# Reading a nanobody interface on a bacterial ribosomal subunit interface protein

The target is a bacterial ribosomal subunit interface protein, or possibly one domain of it. The site lies mainly on its β-strands and neighbouring loops.

Target sequence: MHIEVSTDNTIQGAEDVRRTVTEVLESKLAPLASRITRIEAHISDENADKGGAADKRCVLEARVRGREPVVVRHNDETVRSAIIEAGNKLRAALDREIGKLDDRN

Starting nanobody: ELQLVESGGGLVQAGGSLTVSCAASGDISGISIMGWSRQAPGKERELVAEIFSSGATDYADTVKGRFTISRDNAKNTLYLQMNSLKPEDTAMYYCAARQLSGGLQSSKHWGQGTQVTVSG

This is the structural model for those sequences.
């Protein structure tokens, strides 16, 4: 399972963010790792230009062997919370898609 | 430099349809996410739809079933087909793209917007 992480230029600590994403996704997706070829993670601050409340966004796009890709997103007050909950959403979405594949065999 | 130019906005009757377009030009390498946002007078800008490099799409609940995002990679053009338009859809519609620059960082690019006005 290959994980690519990008942050926009307003997110501080890009290497810490990459490490957090990798740890969270490897932990939550371990049972499905053989079915996933790639995950692209995009981390941004949707309110950085406006000076408002922090609105950290995590987008996860997973490419699944032999199926359409799955995308999920979550906004939260912190980068860590956005990553964790997006990871939960991704696991749930992948369980549904991969469950469909297993039913066909 | 990446440039985004919207077109196709205008005045349309409630219940009607309209397609807006966004042409990407200049340095188009590394575009990972493209999308549409809108801003009505006196309101905050809100996300309408996104399309990802994989082709996966995502929509705001307020437009699901009525709007369709698509892109033509040969023309580097993003589209938003808007059906069953309502006066509440009246807004300036902005094209946006996230572009990867040299590794792990991205930048967000906006077009200048195209006005969509829905009259009852």
């Amino acid at each position: 399972m290959h994980i690519e992480v990008s942050t926009d230029n307003t997110i501080q600590g890009a290497e810490d963010v990459r490490r957090t994403v990798t740890e969270v996704l490897e932990s939550k997706l371990a049972p499905l790792a053989s079915r996933i070829t790639r995950i692209e993670a995009h981390i941004s601050d949707e309110n950085a230009d406006k000076g408002g409340a922090a609105d950290k966004r995590c987008v996860l796009e997973a490419r699944v062997r032999g199926r359409e890709p799955v995308v999920v997103r979550h906004n939260d007050e912190t980068v860590r919370s956005a990553i964790i909950e997006a990871g939960n959403k991704l696991r749930a979405a992948l369980d549904r898609e991969i469950g469909k594949l297993d039913d066909r065999n | 430099e990446l440039q985004l130019v919207e077109s196709g906005g205008g005045l349309v009757q409630a219940g009607g349809s309209l397609t807006v377009s966004c042409a990407a030009s200049g340095d188009i390498s590394g575009i990972s996410i493209m999308g549409w946002s809108r801003q009505a007078p006196g309101k905050e800008r809100e996300l309408v739809a996104e399309i990802f490099s994989s082709g996966a799409t995502d929509y705001a609940d307020t437009v699901k079933g009525r709007f369709t995002i698509s892109r033509d990679n040969a023309k580097n053009t993003l589209y938003l087909q808007m059906n069953s338009l309502k006066p509440e859809d009246t807004a300036m519609y902005y094209c946006a793209a996230r572009q990867l620059s040299g590794g792990l960082q991205s930048s967000k690019h906006w077009g200048q917007g195209t006005q969509v006005t829905v009259s009852g």

Every structure and binding effect here comes from computation, and none from measurement. Numbering runs sequentially along each chain, rather than by an antibody scheme. Replacements are always in the binder, whose binding loops are CDR1, CDR2 and CDR3. Each variant is built on and compared with the template, the best design so far.

## S to N at position 32, F to E at position 52

Q: What follows from an amide in CDR1 and an acid in CDR2?

A: The variant ranks far worse. In the template, S32 grazes target H42 and F52 rests against target V59 and V71. A charge probably suits those valines poorly, but the variant cannot be placed reliably, so its contacts are unknown.

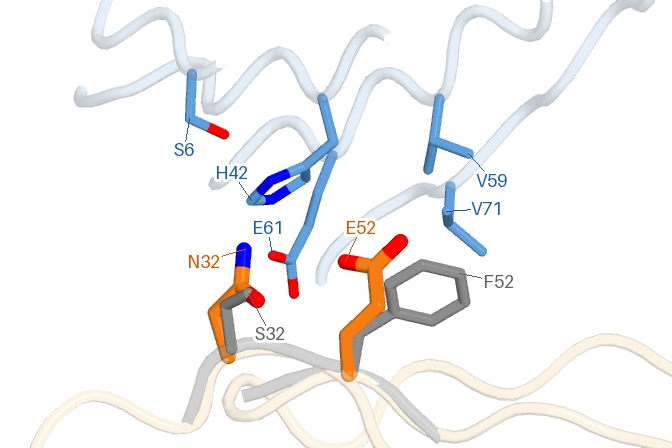
F to E at position 52 and S to N at position 32, overlaid on the template's pose, with old side chains gray, new ones orange and target residues, including H42, V59 and V71, blue. Here and below, any dashes link polar atoms that lie close in one sampled model; some don't hold up in repeat predictions, and the text doesn't count them.

## S to V at position 32, S to Q at position 106

Q: How does the design respond when these two serines change?

A: Predicted binding is far stronger, and this becomes the template. V32 packs against target H42. In CDR3, Q106 keeps serine's backbone pairing with target T7, though not N9, adds hydrogen bonds to target S6 and the I43 backbone, and packs against T7 and D8. Its longer reach plausibly helps, though either replacement could contribute.

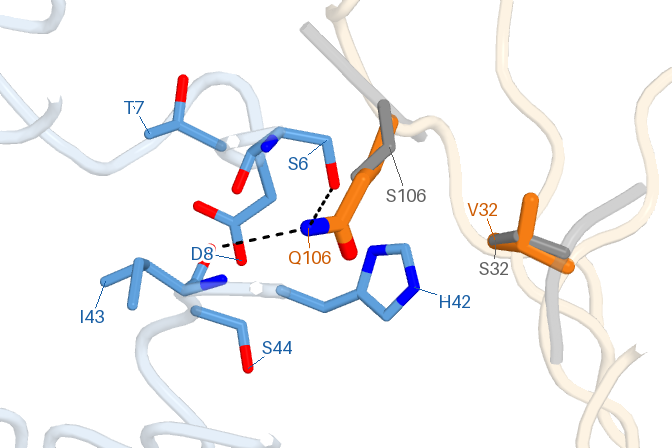
S to Q at position 106 and S to V at position 32, beside target S6, T7, H42 and I43.

## L to Y at position 104, Q to S at position 106

Q: What do an aromatic ring and a shorter side chain do in CDR3?

A: They rank worse. Y104 lies against target R18, giving up leucine's packing on target V5 and S6. S106 retains only the backbone pairing with target T7. Both changes appear to loosen the hold on this strand.

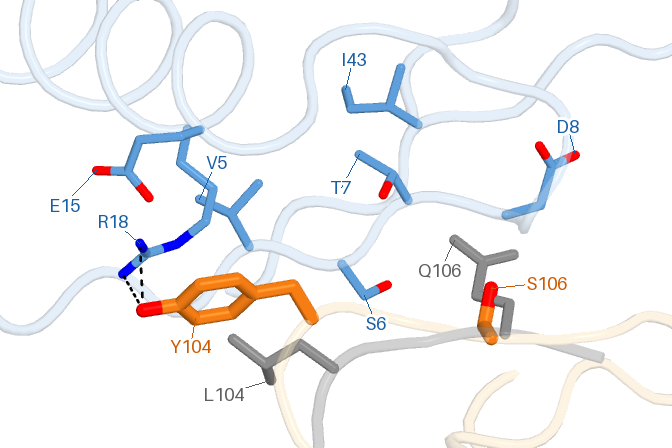
Q to S at position 106 and L to Y at position 104, near target V5, S6, T7 and R18.

## E to D at position 50, D to F at position 58

Q: What if one CDR2 acid shortens and another turns aromatic?

A: Predicted binding is far weaker. D50 scarcely reaches target R57, formerly a salt-bridge partner, and F58 touches target R73 without pairing with its charge. Losing both salt bridges is a likely cause.

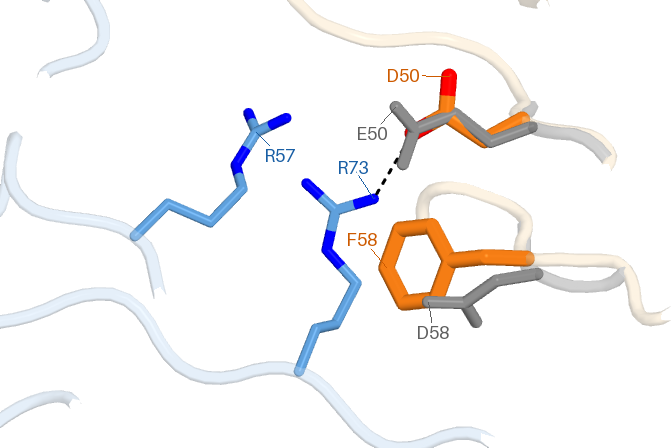
D to F at position 58 and E to D at position 50, with target R57 and R73.

## Q to N at position 105, Q to H at position 106

Q: How do other polar residues compare with these CDR3 glutamines?

A: The pair ranks worse. N105 hydrogen-bonds to target T7 but drops contacts with D8 and N9. H106 preserves much of glutamine's network, yet misses the backbones of target S6 and I43. Polarity alone seems insufficient without the matching geometry.

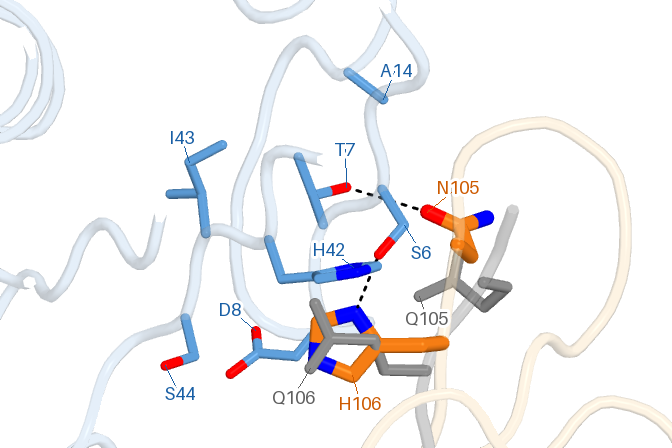
Q to H at position 106 and Q to N at position 105, near target S6, T7, D8 and I43.

## Y to P at position 59, R to K at position 98

Q: What comes of a CDR2 proline and a different CDR3 base?

A: The ranking is about the same, so the template stays. P59 loses only a glancing contact with target R73. K98 keeps the salt bridge to target E46, loses the one to D8 and approaches positive R57. A new hydrogen bond to target S44 may compensate.

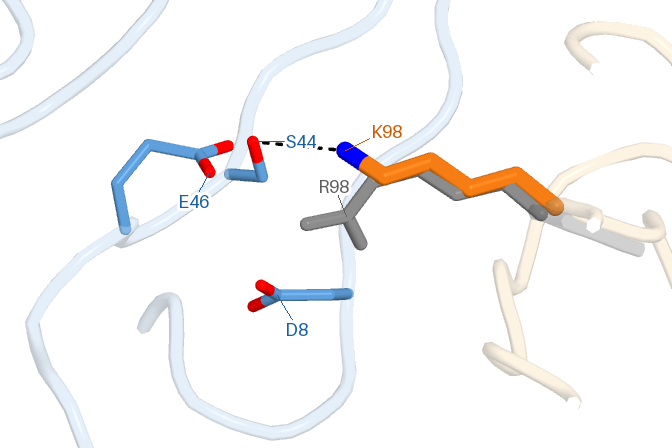
R to K at position 98, with target D8, S44 and E46.

## V to S at position 32, S to R at position 53

Q: How does restoring serine in CDR1 combine with arginine in CDR2?

A: It ranks far worse. S32 gives up valine's packing against target H42. Position 53, previously in light contact, now puts a positive charge near target R38. Lost packing and repulsion may both matter.

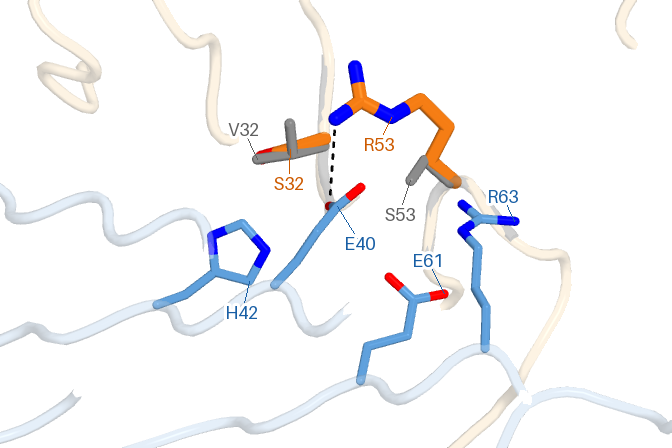
S to R at position 53 and V to S at position 32, near target E40, H42, E61 and R63.

## S to L at position 54, D to E at position 58

Q: What happens when two CDR2 side chains grow?

A: The variant ranks better and becomes the template. L54 trades serine's side-chain hydrogen bond for packing across target E40, E61 and R63, while still touching P69. Charged residues have hydrocarbon stems, which can suit leucine. E58 keeps the salt bridge to target R73 and also reaches V71. Binder G55 and A56 gain backbone hydrogen bonds to target E61.

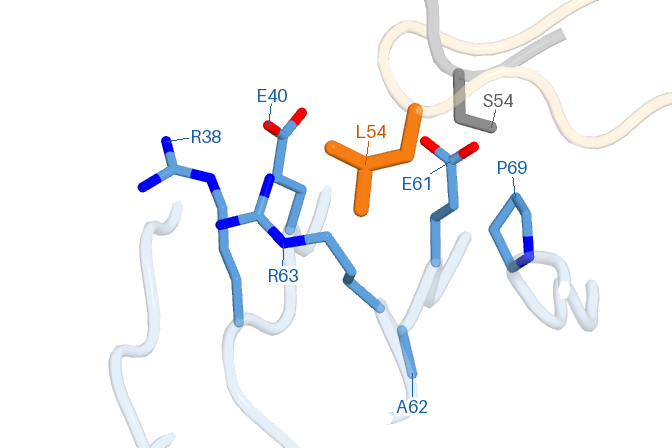
S to L at position 54, among target E40, E61, R63 and P69.

## R to S at position 98, Q to S at position 106

Q: How does CDR3 fare with two more serines?

A: Predicted binding weakens. S98 loses arginine's salt bridges to target D8 and E46. S106 bonds to the backbones of target T7 and N9 but no longer reaches S6 or I43. Serine seems too short for either role.

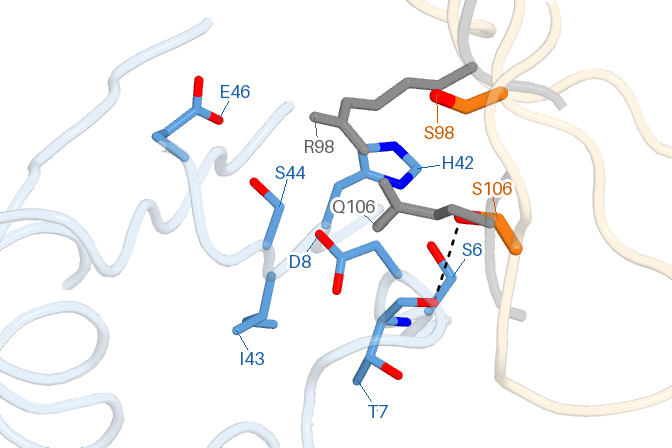
Q to S at position 106 and R to S at position 98, with target S6, D8, I43 and E46.

## E to D at position 50, G to A at position 55

Q: What does removing one carbon and adding another do to CDR2?

A: The result ranks far worse. D50 still bridges to target R57 and R73, while A55 loses glycine's backbone hydrogen bond to target E61. That small contact change hardly explains so large a drop. The loop may need a backbone shape that glycine adopts more easily.

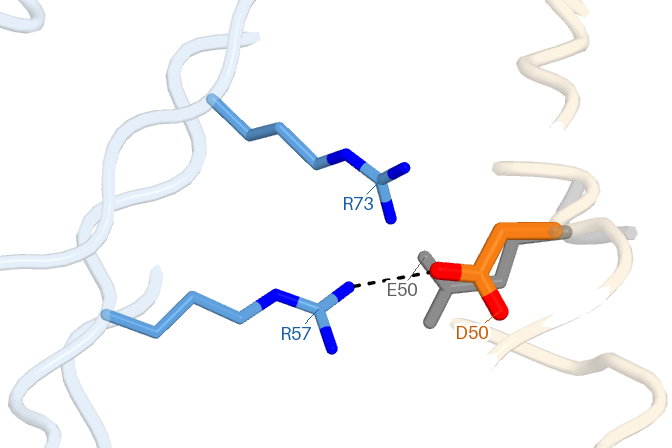
E to D at position 50, beside target R57 and R73.

## T to W at position 57, L to N at position 104

Q: What is the effect of a large ring in CDR2 and an amide in CDR3?

A: Predicted binding is stronger, and both replacements enter the template. N104 keeps the backbone pairing with target T7 and exchanges some packing for hydrogen bonds to target E4 and the V5 backbone. These bonds may explain the gain, although binder E58 loses its salt bridge. W57, like threonine, only brushes target V71, so its contribution is unclear.

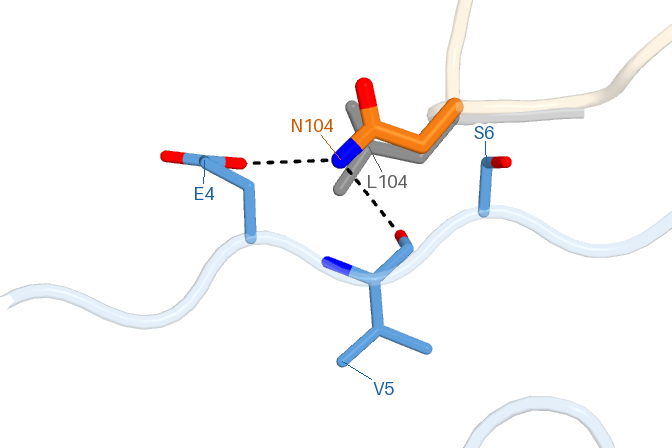
L to N at position 104, alongside target E4, V5 and S6.

## S to R at position 53, Q to S at position 106

Q: Where do a CDR2 arginine and a CDR3 serine leave this template?

A: The variant ranks worse. R53 turns a hydrogen bond with target E40 into a salt bridge, but sits near positive target R38. S106 loses the bonds to target S6 and I43. The new charge pair apparently cannot cover these costs.

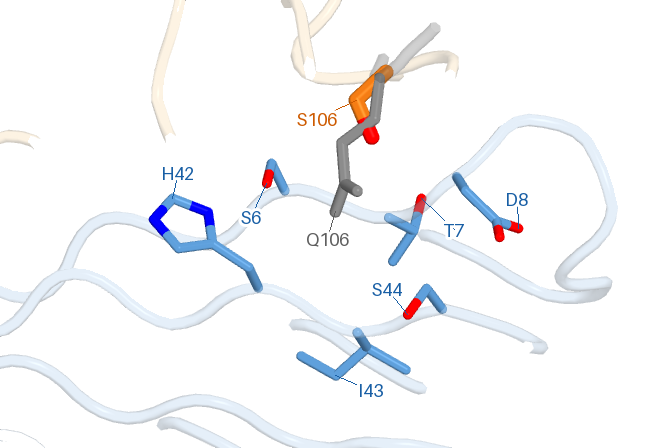
Q to S at position 106, with target S6, T7, D8 and I43.

## G to L at position 55, A to P at position 56

Q: How does CDR2 take added bulk and rigidity?

A: Predicted binding is much weaker. Both positions lose their backbone hydrogen bonds to target E61. L55 finds target V71, but P56, which has no backbone NH to donate, also abandons alanine's packing. The loop's fit is probably disturbed.

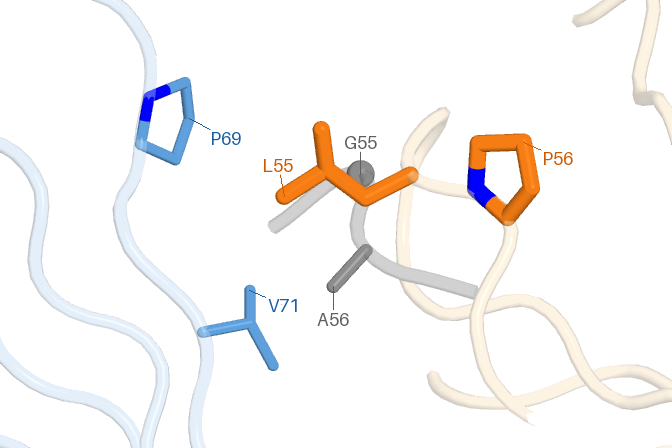
A to P at position 56 and G to L at position 55, near target P69 and V71, with the old binder overlaid on the new pose.

## V to L at position 32, G to A at position 55

Q: What does one extra carbon at each position bring?

A: It ranks far worse. L32 still packs against target H42, although binder I33 no longer does. A55 loses the bond to target E61. This again suggests a need for glycine, without isolating it.

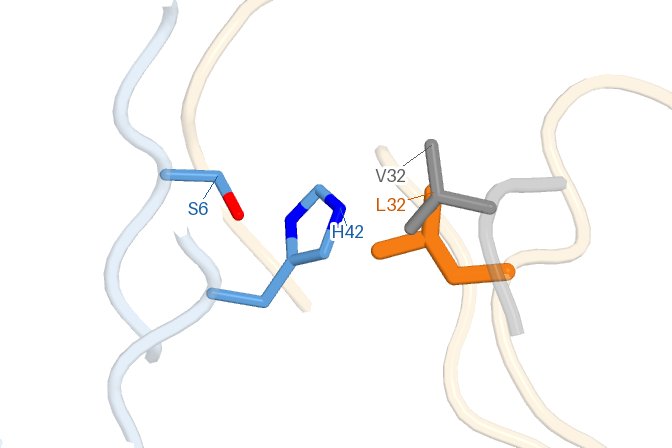
V to L at position 32, beside target S6 and H42.

## L to I at position 54, K to L at position 108

Q: What if a branch moves in CDR2 and a charge leaves CDR3?

A: Predicted binding falls sharply. I54 shifts its packing from target E40 to V71, and binder positions 54 to 56 lose their backbone bonds to target E61. L108 forfeits the salt bridge to target E46. Either loss could be responsible.

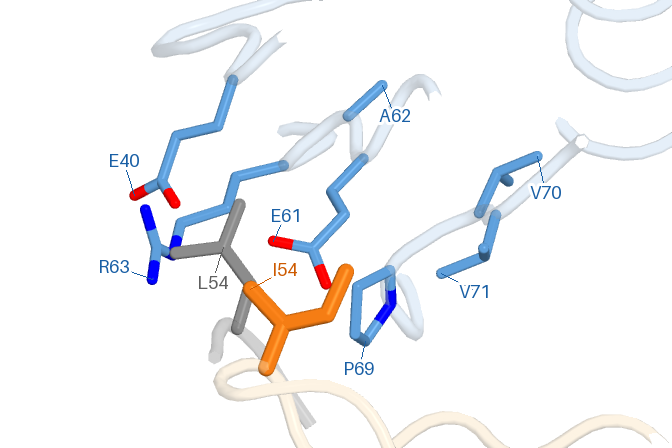
L to I at position 54, among target E40, E61, R63, P69 and V71.

## V to I at position 32, S to E at position 53

Q: How do a larger branched residue and an added acid compare?

A: They rank worse. I32 maintains the packing against target H42. E53 replaces serine's hydrogen bond to target E40 with a close approach of two negative charges, making repulsion a plausible cause.

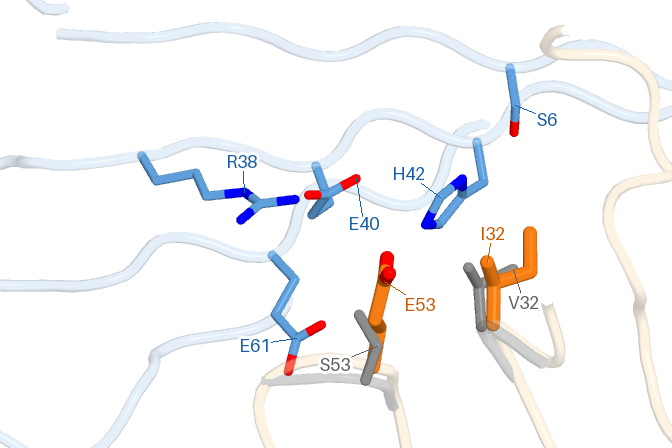
S to E at position 53 and V to I at position 32, near target E40, H42 and E61.

## A to S at position 56, Q to A at position 106

Q: What results when CDR2 gains a hydroxyl and CDR3 sheds an amide?

A: Binding is predicted to be weaker. S56 adds a hydrogen bond to target E61 but leaves P69. A106 has only backbone pairing, with target T7 and N9. Losing glutamine's network may outweigh the new bond.

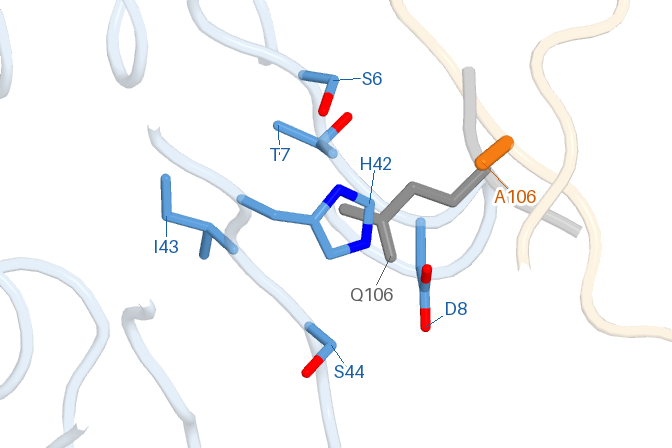
Q to A at position 106, with target S6, T7, D8 and I43.

## L to R at position 54, N to H at position 104

Q: How do arginine in CDR2 and histidine in CDR3 perform?

A: This variant ranks far worse. R54 forms a salt bridge with target E40, but packs less widely and approaches target R38 and R63, which probably repel it. H104 also loses the hydrogen bond to target E4.

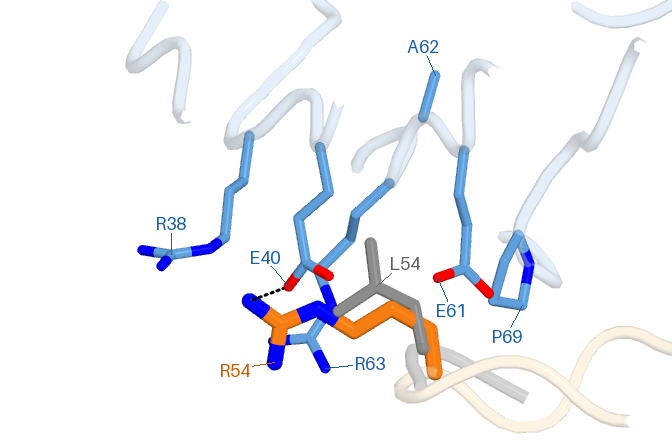
L to R at position 54, among target R38, E40, E61 and R63.

## E to Y at position 50, S to A at position 53

Q: What do tyrosine and alanine do in CDR2?

A: They rank far worse. The replacements remove the acid that pairs with target R57 and R73 and the hydroxyl that bonds to target E40. Those losses may explain the drop, but no dependable bound arrangement emerges to inspect.

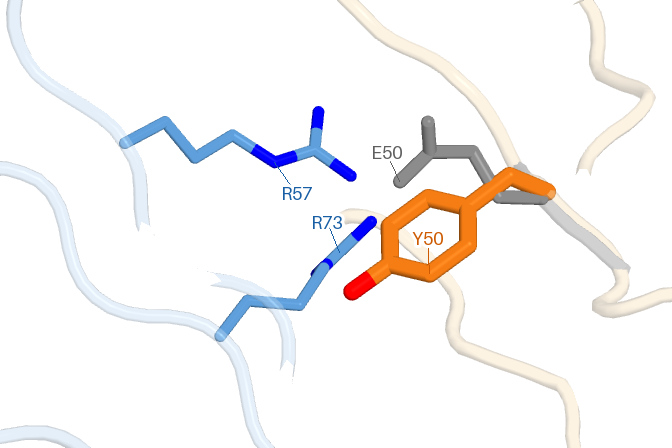
E to Y at position 50, overlaid on the template's pose, with target R57 and R73.

## What this target wants from a binder

The best design ranks far better than the start and has a confidently predicted interface. It carries S to V at position 32, S to L at position 54, T to W at position 57, D to E at position 58, L to N at position 104 and S to Q at position 106.

Final nanobody: ELQLVESGGGLVQAGGSLTVSCAASGDISGIVIMGWSRQAPGKERELVAEIFSLGAWEYADTVKGRFTISRDNAKNTLYLQMNSLKPEDTAMYYCAARQLSGGNQQSKHWGQGTQVTVSG

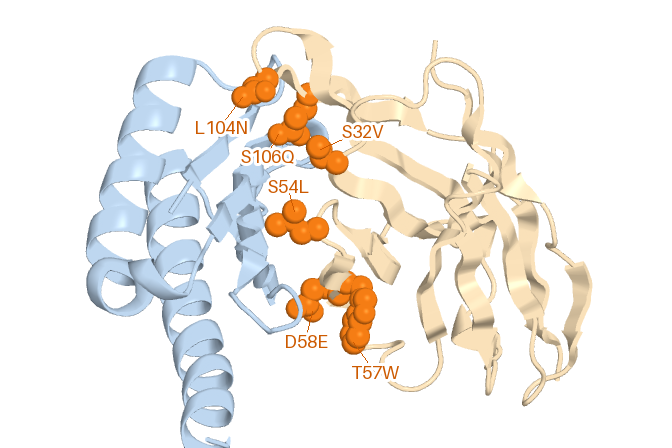
The final complex, with the target pale blue, the binder pale orange and side chains that differ from the start as orange spheres.

Because the replacements come in pairs, single-position preferences are inferences. In CDR1, the predictions favor valine at position 32 against target H42. In CDR2, they favor glutamate at 50 facing target R57 and R73, phenylalanine at 52 over target V59 and V71, and glutamate at 58 along target V71 and R73. Binder S53, L54, G55 and A56 offer their backbones to target E61, with leucine adding broad packing.

In CDR3, they favor the amides N104 and Q106, which hydrogen-bond along the target strand from E4 to T7. Positive side chains at 98 and 108 meet target D8 and E46, and lysine appears tolerable at 98.

The predictions argue against charges at binder positions 52 to 54, shortening or removing the acid at 50, replacing G55, proline at 56, rings at 104 and giving up Q106. On this surface of mixed charges, a new salt bridge can bring a repelling neighbour with it, so packing and well-placed neutral hydrogen bonds look like the safer additions.